# Side-chain recognition at the surface of a Streptomyces NUDIX hydrolase

The binder covered a mixed surface on this Streptomyces NUDIX hydrolase: exposed aromatic rings and methionines, bordered by clusters of acidic and basic side chains. The starting design, a helical minibinder of 89 residues, lay across it mainly with its first two helices.

Target sequence: MSAGKRSAGLLLFRTTGTGSERDVEVLIGHMGGPFWAGRESAAWSVPKGEYGPDEEPAAAARREFEEELGVPVPDGVWLPLGEARQRSGKTVTVWAVEAELDVASVVPGTFTMEWPRGSGVQQEFPEMDRFAWCTPEQAAERLIAGQRVFVQRLRAQVRGAAASPEA

Starting binder: RRRRQIRAIENQLDVLEEGPDDVDFYREVIETLLLNLLDPRNRRRIERAIERGLDDFIDSLEDELDVDDPEGRRIVRRMARILRRRRRR

Computed backbone of the complex, before any changes:
């Protein structure tokens, strides 16, 4: 039996610049809840979630995107960005999709917890409380360390010789 | 309900585990999430362990909790592992 849990995620991107200046911006989300409210660095994540052995990773990536952002995955070609292992031992598989998304249209899922601690007061928090289009440099600072590789791989694909034809 | 709670806690721990080495922050997050995960009887026991200090708290996570839920036990063991790695001895 394999040891670690598996998650799948979806990284929306949009292409910037032309020719040798071609690069990307990516859509990532800031962690919700009271612990992260004043933290920007290493507090952002690709939309992702766990899946079981009976679900295909790409299907899980779509399902989790739609659950976390409350909108359908935009149409587009899915570019595989492969796997990476987080410090937890969790393996995360990510695809990229080229698309635009209005971040104001997002309806995030929520969770409830007692906050402040010991207050007896239950509060509801979004699982991700902000979404933003980020340059690769912004994403590198904002994303948790184990996910930075996906932006690097995406950037290499968009800038590399294997560029997709125009639709 | 329990599934959603566990999902949220695991997502919080995923981000915490990748973050900077700030043991006081790790303690605040983990203590708060654990107290939310536990039933009232275990909660009081854990609150007392927290007051006694980090070593007692970690020991309580490993030895003292009666968590019948397999998912809950896994998360508690994960929390203990995170704190042990961050402890400066």
């Amino acid at each position: 039996m394999s040891a670690g849990k598996r998650s799948a995620g979806l990284l929306l991107f949009r292409t910037t610049g032309t020719g040798s200046e071609r690069d990307v911006e990516v859509l990532i989300g800031h962690m919700g809840g009271p612990f992260w409210a004043g933290r920007e660095s290493a507090a952002w994540s690709v939309p992702k979630g766990e899946y079981g052995p009976d679900e295909e990773p790409a299907a899980a990536a779509r399902r989790e995107f739609e659950e976390e952002l409350g909108v359908p995955v935009p149409d587009g070609v899915w570019l595989p960005l492969g796997e990476a292992r987080q410090r937890s031992g969790k393996t995360v598989t990510v695809w990229a999709v080229e698309a635009e998304l209005d971040v104001a249209s997002v309806v995030p899922g929520t969770f409830t917890m007692e906050w402040p601690r010991g207050s007896g007061v239950q509060q509801e928090f979004p699982e991700m409380d902000r979404f933003a289009w980020c340059t690769p440099e912004q994403a590198a600072e904002r994303l948790i360390a184990g996910q930075r590789v996906f932006v690097q791989r995406l950037r290499a694909q968009v800038r590399g010789a294997a560029a997709s034809p125009e639709a | 309900r329990r599934r959603r709670q566990i999902r949220a806690i695991e997502n919080q721990l995923d981000v915490l585990e990748e973050g900077p080495d700030d043991v006081d922050f790790y303690r605040e997050v983990i203590e708060t999430l654990l107290l939310n995960l536990l039933d009232p009887r275990n909660r009081r026991r854990i609150e007392r362990a927290i007051e006694r200090g980090l070593d007692d708290f970690i020991d309580s996570l490993e030895d003292e909790l009666d968590v019948d839920d397999p998912e809950g036990r896994r998360i508690v063991r994960r929390m203990a592992r995170i704190l042990r790695r961050r402890r400066r001895r």

All structures and binding outcomes here are computed predictions, not measurements. Each variant was built on and compared with the reference, the best design up to that point. Mutations always refer to the binder.

## V15Y, E17Y and E31Y

These mutations rendered the binder far less potent in the prediction. In helix 1, Y15 kept valine's contacts with target M31, W36 and I144 and added a hydrogen bond to S45, while Y17 reached target R87. In helix 2, Y31 forfeited a salt bridge to target R117. The added contacts apparently did not compensate.

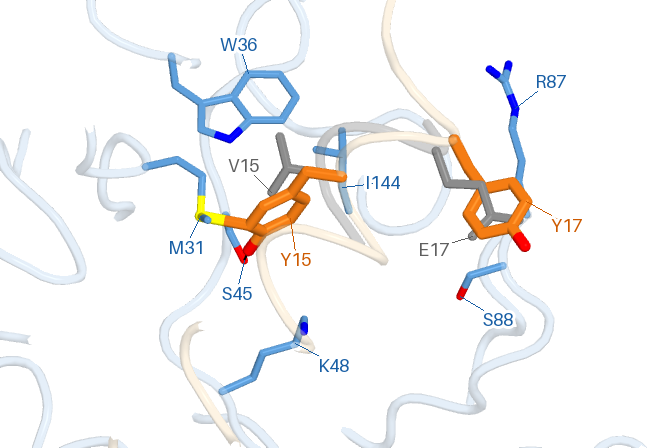
V15Y and E17Y near target M31, W36, S45 and R87, with old side chains gray, new ones orange and target residues blue. Only one of the repeated predictions is pictured each time, with dashes for its possible hydrogen bonds; the text follows the consensus of the predictions, so the two can differ.

## T32V, L33E and R74H

The computed verdict on this variant was destabilizing for binding. V32 retained threonine's contacts with target F35 and W115, and H74 removed a like-charge pairing with target K5. E33 only grazed target F35, where leucine had packed; a carboxylate probably suited that ring poorly.

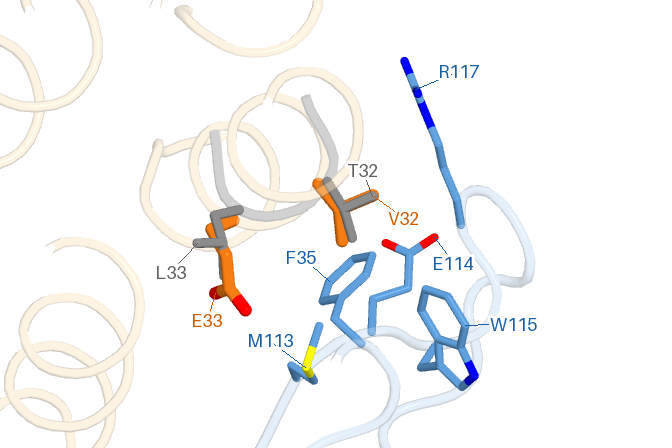
T32V and L33E near target F35, M113 and W115.

## L16A and R78F

Once these mutations were in the sequence, predicted affinity was much lower. A16 still touched target W36, and F78, in helix 5, settled against target S88. Alanine offers an indole less surface than leucine does, a plausible but unisolated cause.

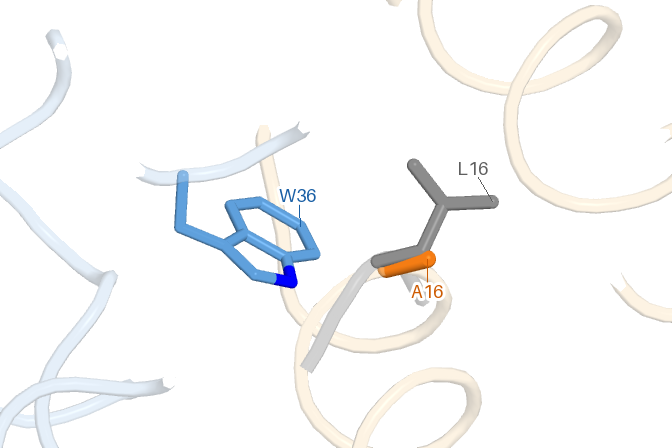
L16A beside target W36.

## E18R and L33F

Modelled binding under this pair was severely impaired. E18 had hydrogen-bonded to the backbone of target R87 and G146. Arginine, a poor partner for backbone NH groups, lost those bonds and kept only its contact with target I144. F33 retained target F35 and added M113.

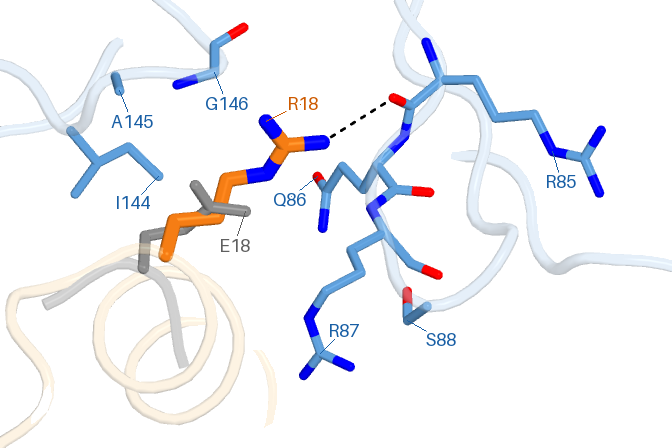
E18R near target R87, I144 and G146.

## R1M and E71D

These mutations left predicted potency about the same. Neither position, at the N-terminus or in helix 5, engaged the target steadily before or after.

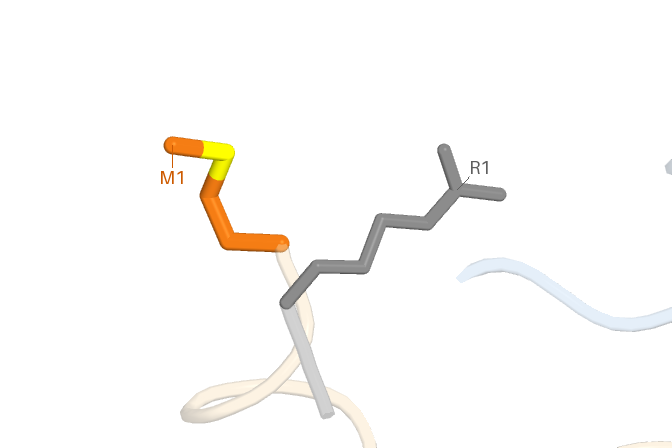
R1M, with no target residue close enough to show.

## V15N and E18L

This variant was predicted to be strongly destabilizing for binding. It could not be placed reliably on the target, so its contacts were unknown. Chemically, it made a hydrophobic contact residue polar and removed the carboxylate that had bonded to the target backbone.

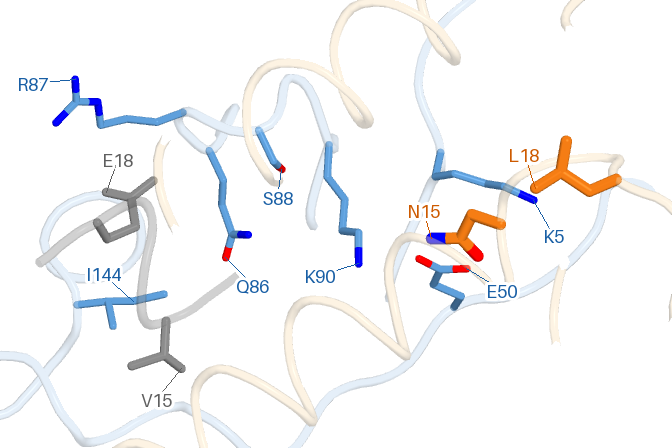
V15N and E18L laid onto the reference pose, near target Q86, R87 and I144.

## E10H, D14S and V15W

With these helix 1 mutations, computed affinity fell. H10 removed a like-charge pairing with target E50, and W15 extended to target A43, W44 and S45. However, S14 exchanged salt bridges to target K48 and K90 for a hydrogen bond to K90, which may have outweighed those gains.

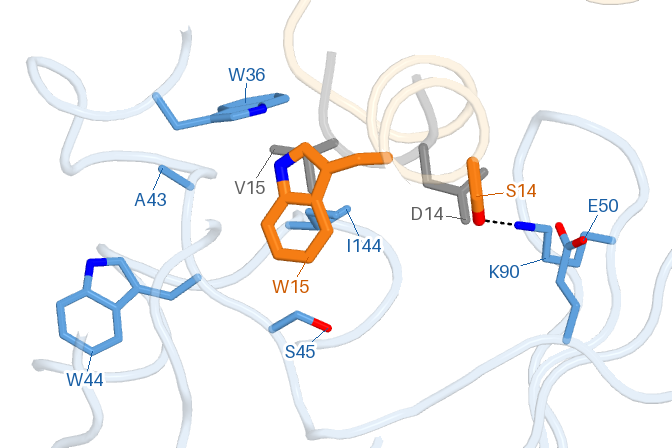
V15W and D14S near target W36, W44, S45 and K90.

## P20M and E31D

Predicted binding was impaired under this pair. M20, in the loop after helix 1, brushed target R87, and D31 kept the salt bridge to target R117. The contacts did not explain the decline, although losing proline may have loosened the loop.

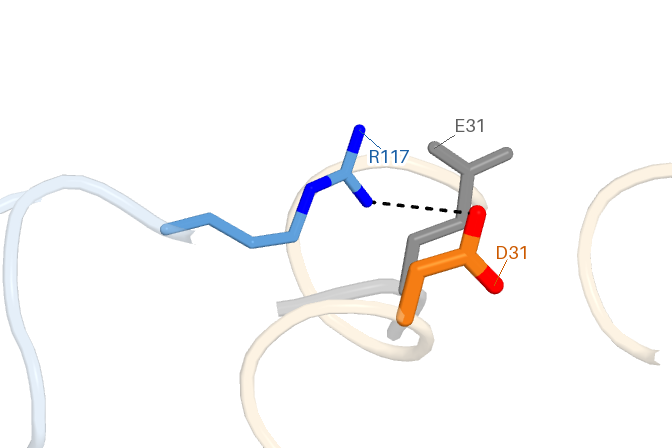
E31D beside target R117.

## F25G, E28A and R85M

These mutations made the binder much less potent in the model, and no dependable pose emerged. E28 and R85 had been marginal contacts, whereas F25 had rested against target F35, W36 and R39. Glycine removed that ring and tends to destabilize helices, making it the likeliest cause.

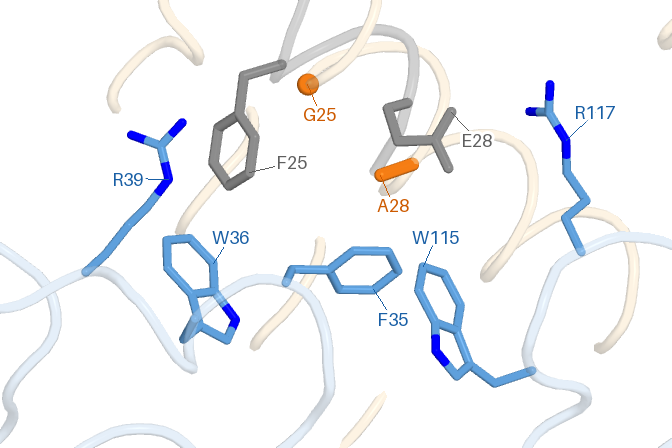
F25G and E28A laid onto the reference pose, near target F35, W36 and R39.

## Q12N, E18D and L33Y

The prediction here was a large destabilization of binding. D18 still bonded to the backbone of target R87 but no longer to G146, suggesting that length mattered as well as charge. N12 kept its hydrogen bond to target W36 but lost that to the G32 backbone. Y33 added contact with target M113.

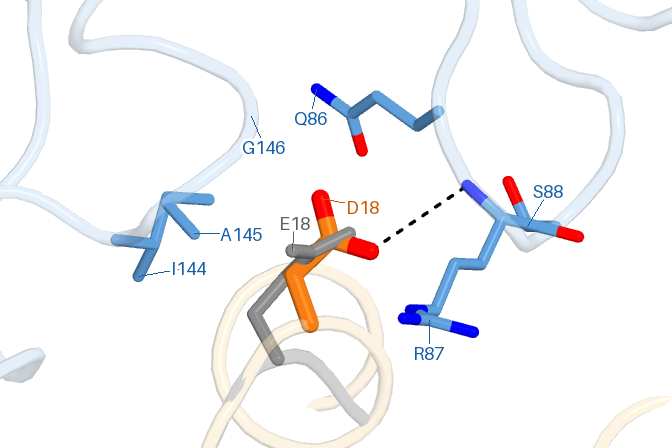
E18D near target R87, I144 and G146.

## D14E, L35R and N36D

Once these were introduced, expected affinity dropped sharply. E14 kept the bridges to target K48 and K90 but approached the acidic E50. R35 lost leucine's close contact with target R117, and D36 placed a negative charge beside target E114, whose bridge to binder R43 disappeared. Each mutation plausibly introduced repulsion.

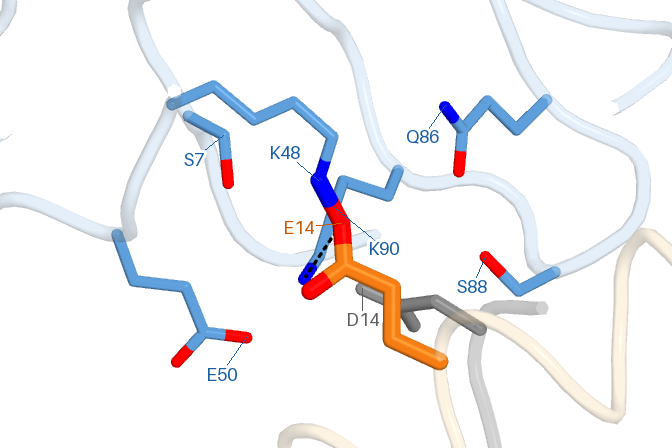
D14E near target K48, E50 and K90.

## R7V and V15A

Modelled binding suffered under this pair. V7 gave up salt bridges to target E64, E68 and E127. A15 no longer reached target I144, and neighbouring L16 lost target W36, suggesting a loosened hydrophobic contact.

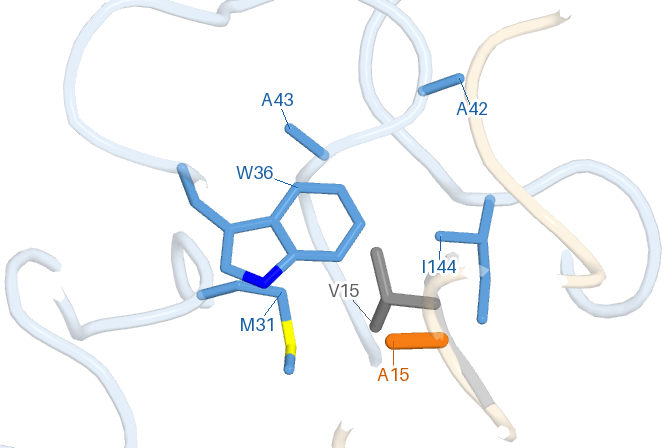
V15A near target M31, W36 and I144.

## V15Y and E18L

These mutations rendered the binder less potent in the prediction. Y15 lost target I144 and bonded to the E127 backbone, while L18 lay against target Q86 and I144 without glutamate's hydrogen bonds. Binder R7 also lost its salt bridges, consistent with a displaced helix 1.

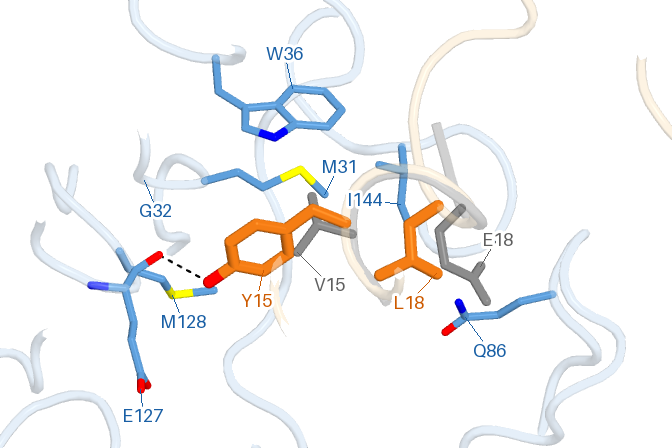
E18L and V15Y near target M31, W36, Q86 and I144, with the reference laid onto the new pose.

## Q5L and G19H

The computed verdict was stabilizing for binding, and this variant became the reference. L5 only skimmed target T112. At the loop position where glycine had made no steady contact, H19 lay against target W36 and hydrogen-bonded to R39 and the backbone of S41 and A42. Filling this space probably supplied the gain.

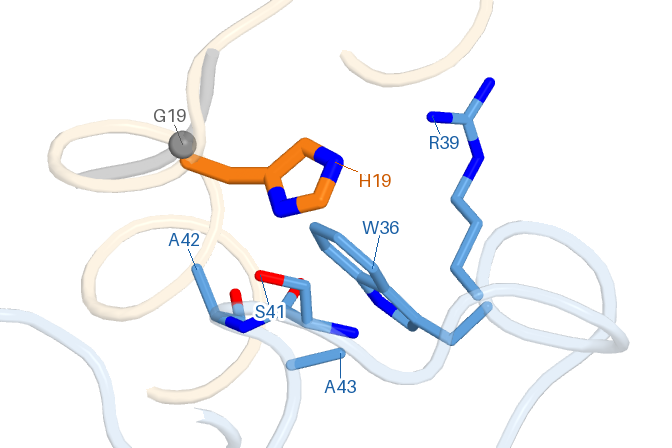
G19H near target W36, R39, S41 and A42.

## Q12L and R74A

With this pair added, predicted affinity was far lower. L12 contacted target F35 and W36 but could not replace glutamine's hydrogen bonds to G32 and W36, so this site seemed to need a polar group. A74 lost only a like-charge contact with the target, though an effect on the binder's fold remained possible.

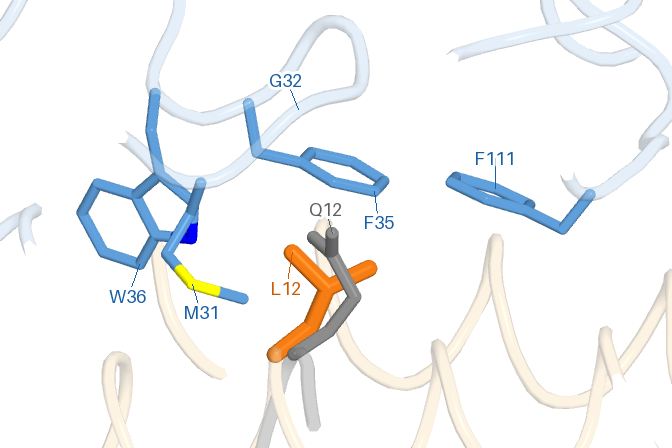
Q12L near target G32, F35 and W36.

## R7Q, E31T and T32D

Predicted binding was roughly preserved. Q7 abandoned the target's glutamate cluster, so those salt bridges appeared dispensable here. T31 lost its bridge to target R117, but D32 and binder E28 formed new ones, perhaps compensating.

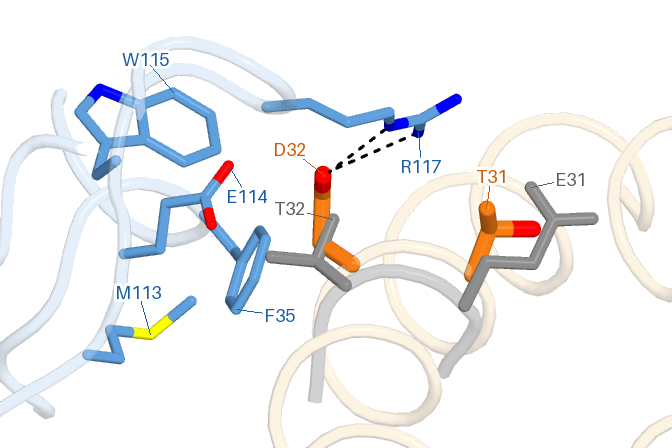
T32D and E31T near target F35, W115 and R117.

## H19F and L33M

These mutations left the binder about equally potent in the model. F19 contacted target W36, R39 and A42 without histidine's hydrogen bonds, suggesting that the ring mattered more than its polarity. M33, nonpolar like leucine, stayed against target F35.

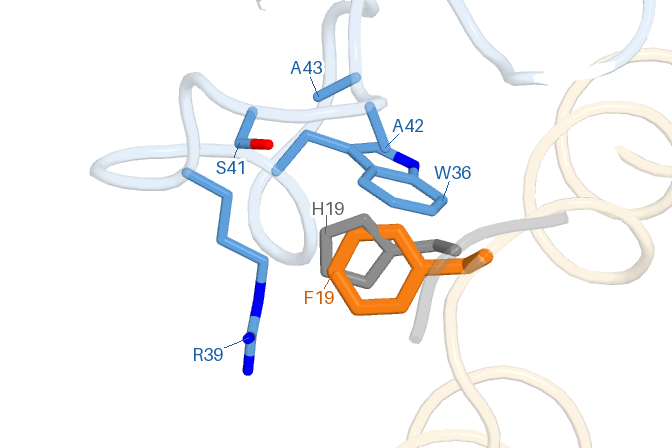
H19F near target W36, R39 and A42.

## E10I, Q12N and F57L

This variant was predicted to stabilize binding and became the reference. I10 rested against target E50, where glutamate had opposed it with like charge. N12 kept the hydrogen bond to target W36, and L57, in helix 4, stayed clear of the target. Relief of repulsion was a plausible cause, but was not isolated: the earlier variants containing E10H or Q12N had fared worse, alongside other mutations.

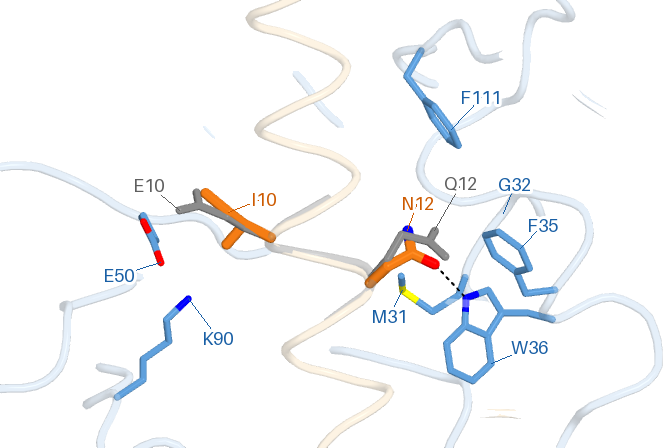
Q12N and E10I near target W36 and E50.

## The resulting design

The best design carried Q5L, E10I, Q12N, G19H and F57L. It had a confidently modelled interface and better predicted binding than the start.

Final binder: RRRRLIRAIINNLDVLEEHPDDVDFYREVIETLLLNLLDPRNRRRIERAIERGLDDLIDSLEDELDVDDPEGRRIVRRMARILRRRRRR

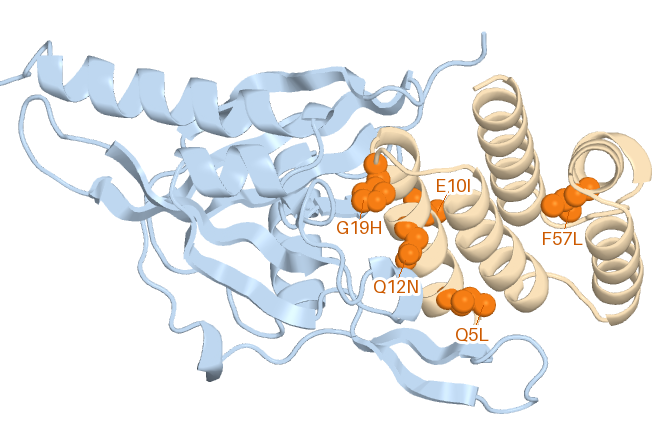
The final complex, with the target pale blue, the binder pale orange and side chains that differ from the start as orange spheres.

## What this target wants from a binder

The predictions favored nonpolar cover for target M31, F35, W36 and I144: valine at binder position 15, leucine at 16, phenylalanine at 25, and leucine or methionine at 33. They also favored a ring at binder position 19, against target W36 and R39.

The favored polar contacts were specific: binder E18 reaching the backbone of target R87 and G146, binder D14 pairing with target K48 and K90, and an amide at binder position 12 bonding to target W36. An uncharged binder residue 10 suited target E50, and every reference kept an acid near target R117.

The predictions argued against resizing V15, replacing E18, trimming L16 or F25, and bringing like charges toward target E50, E114 or R117. Extra contacts alone did not ensure better predicted binding. Because mutations were always tried in groups, each of these preferences remains an inference.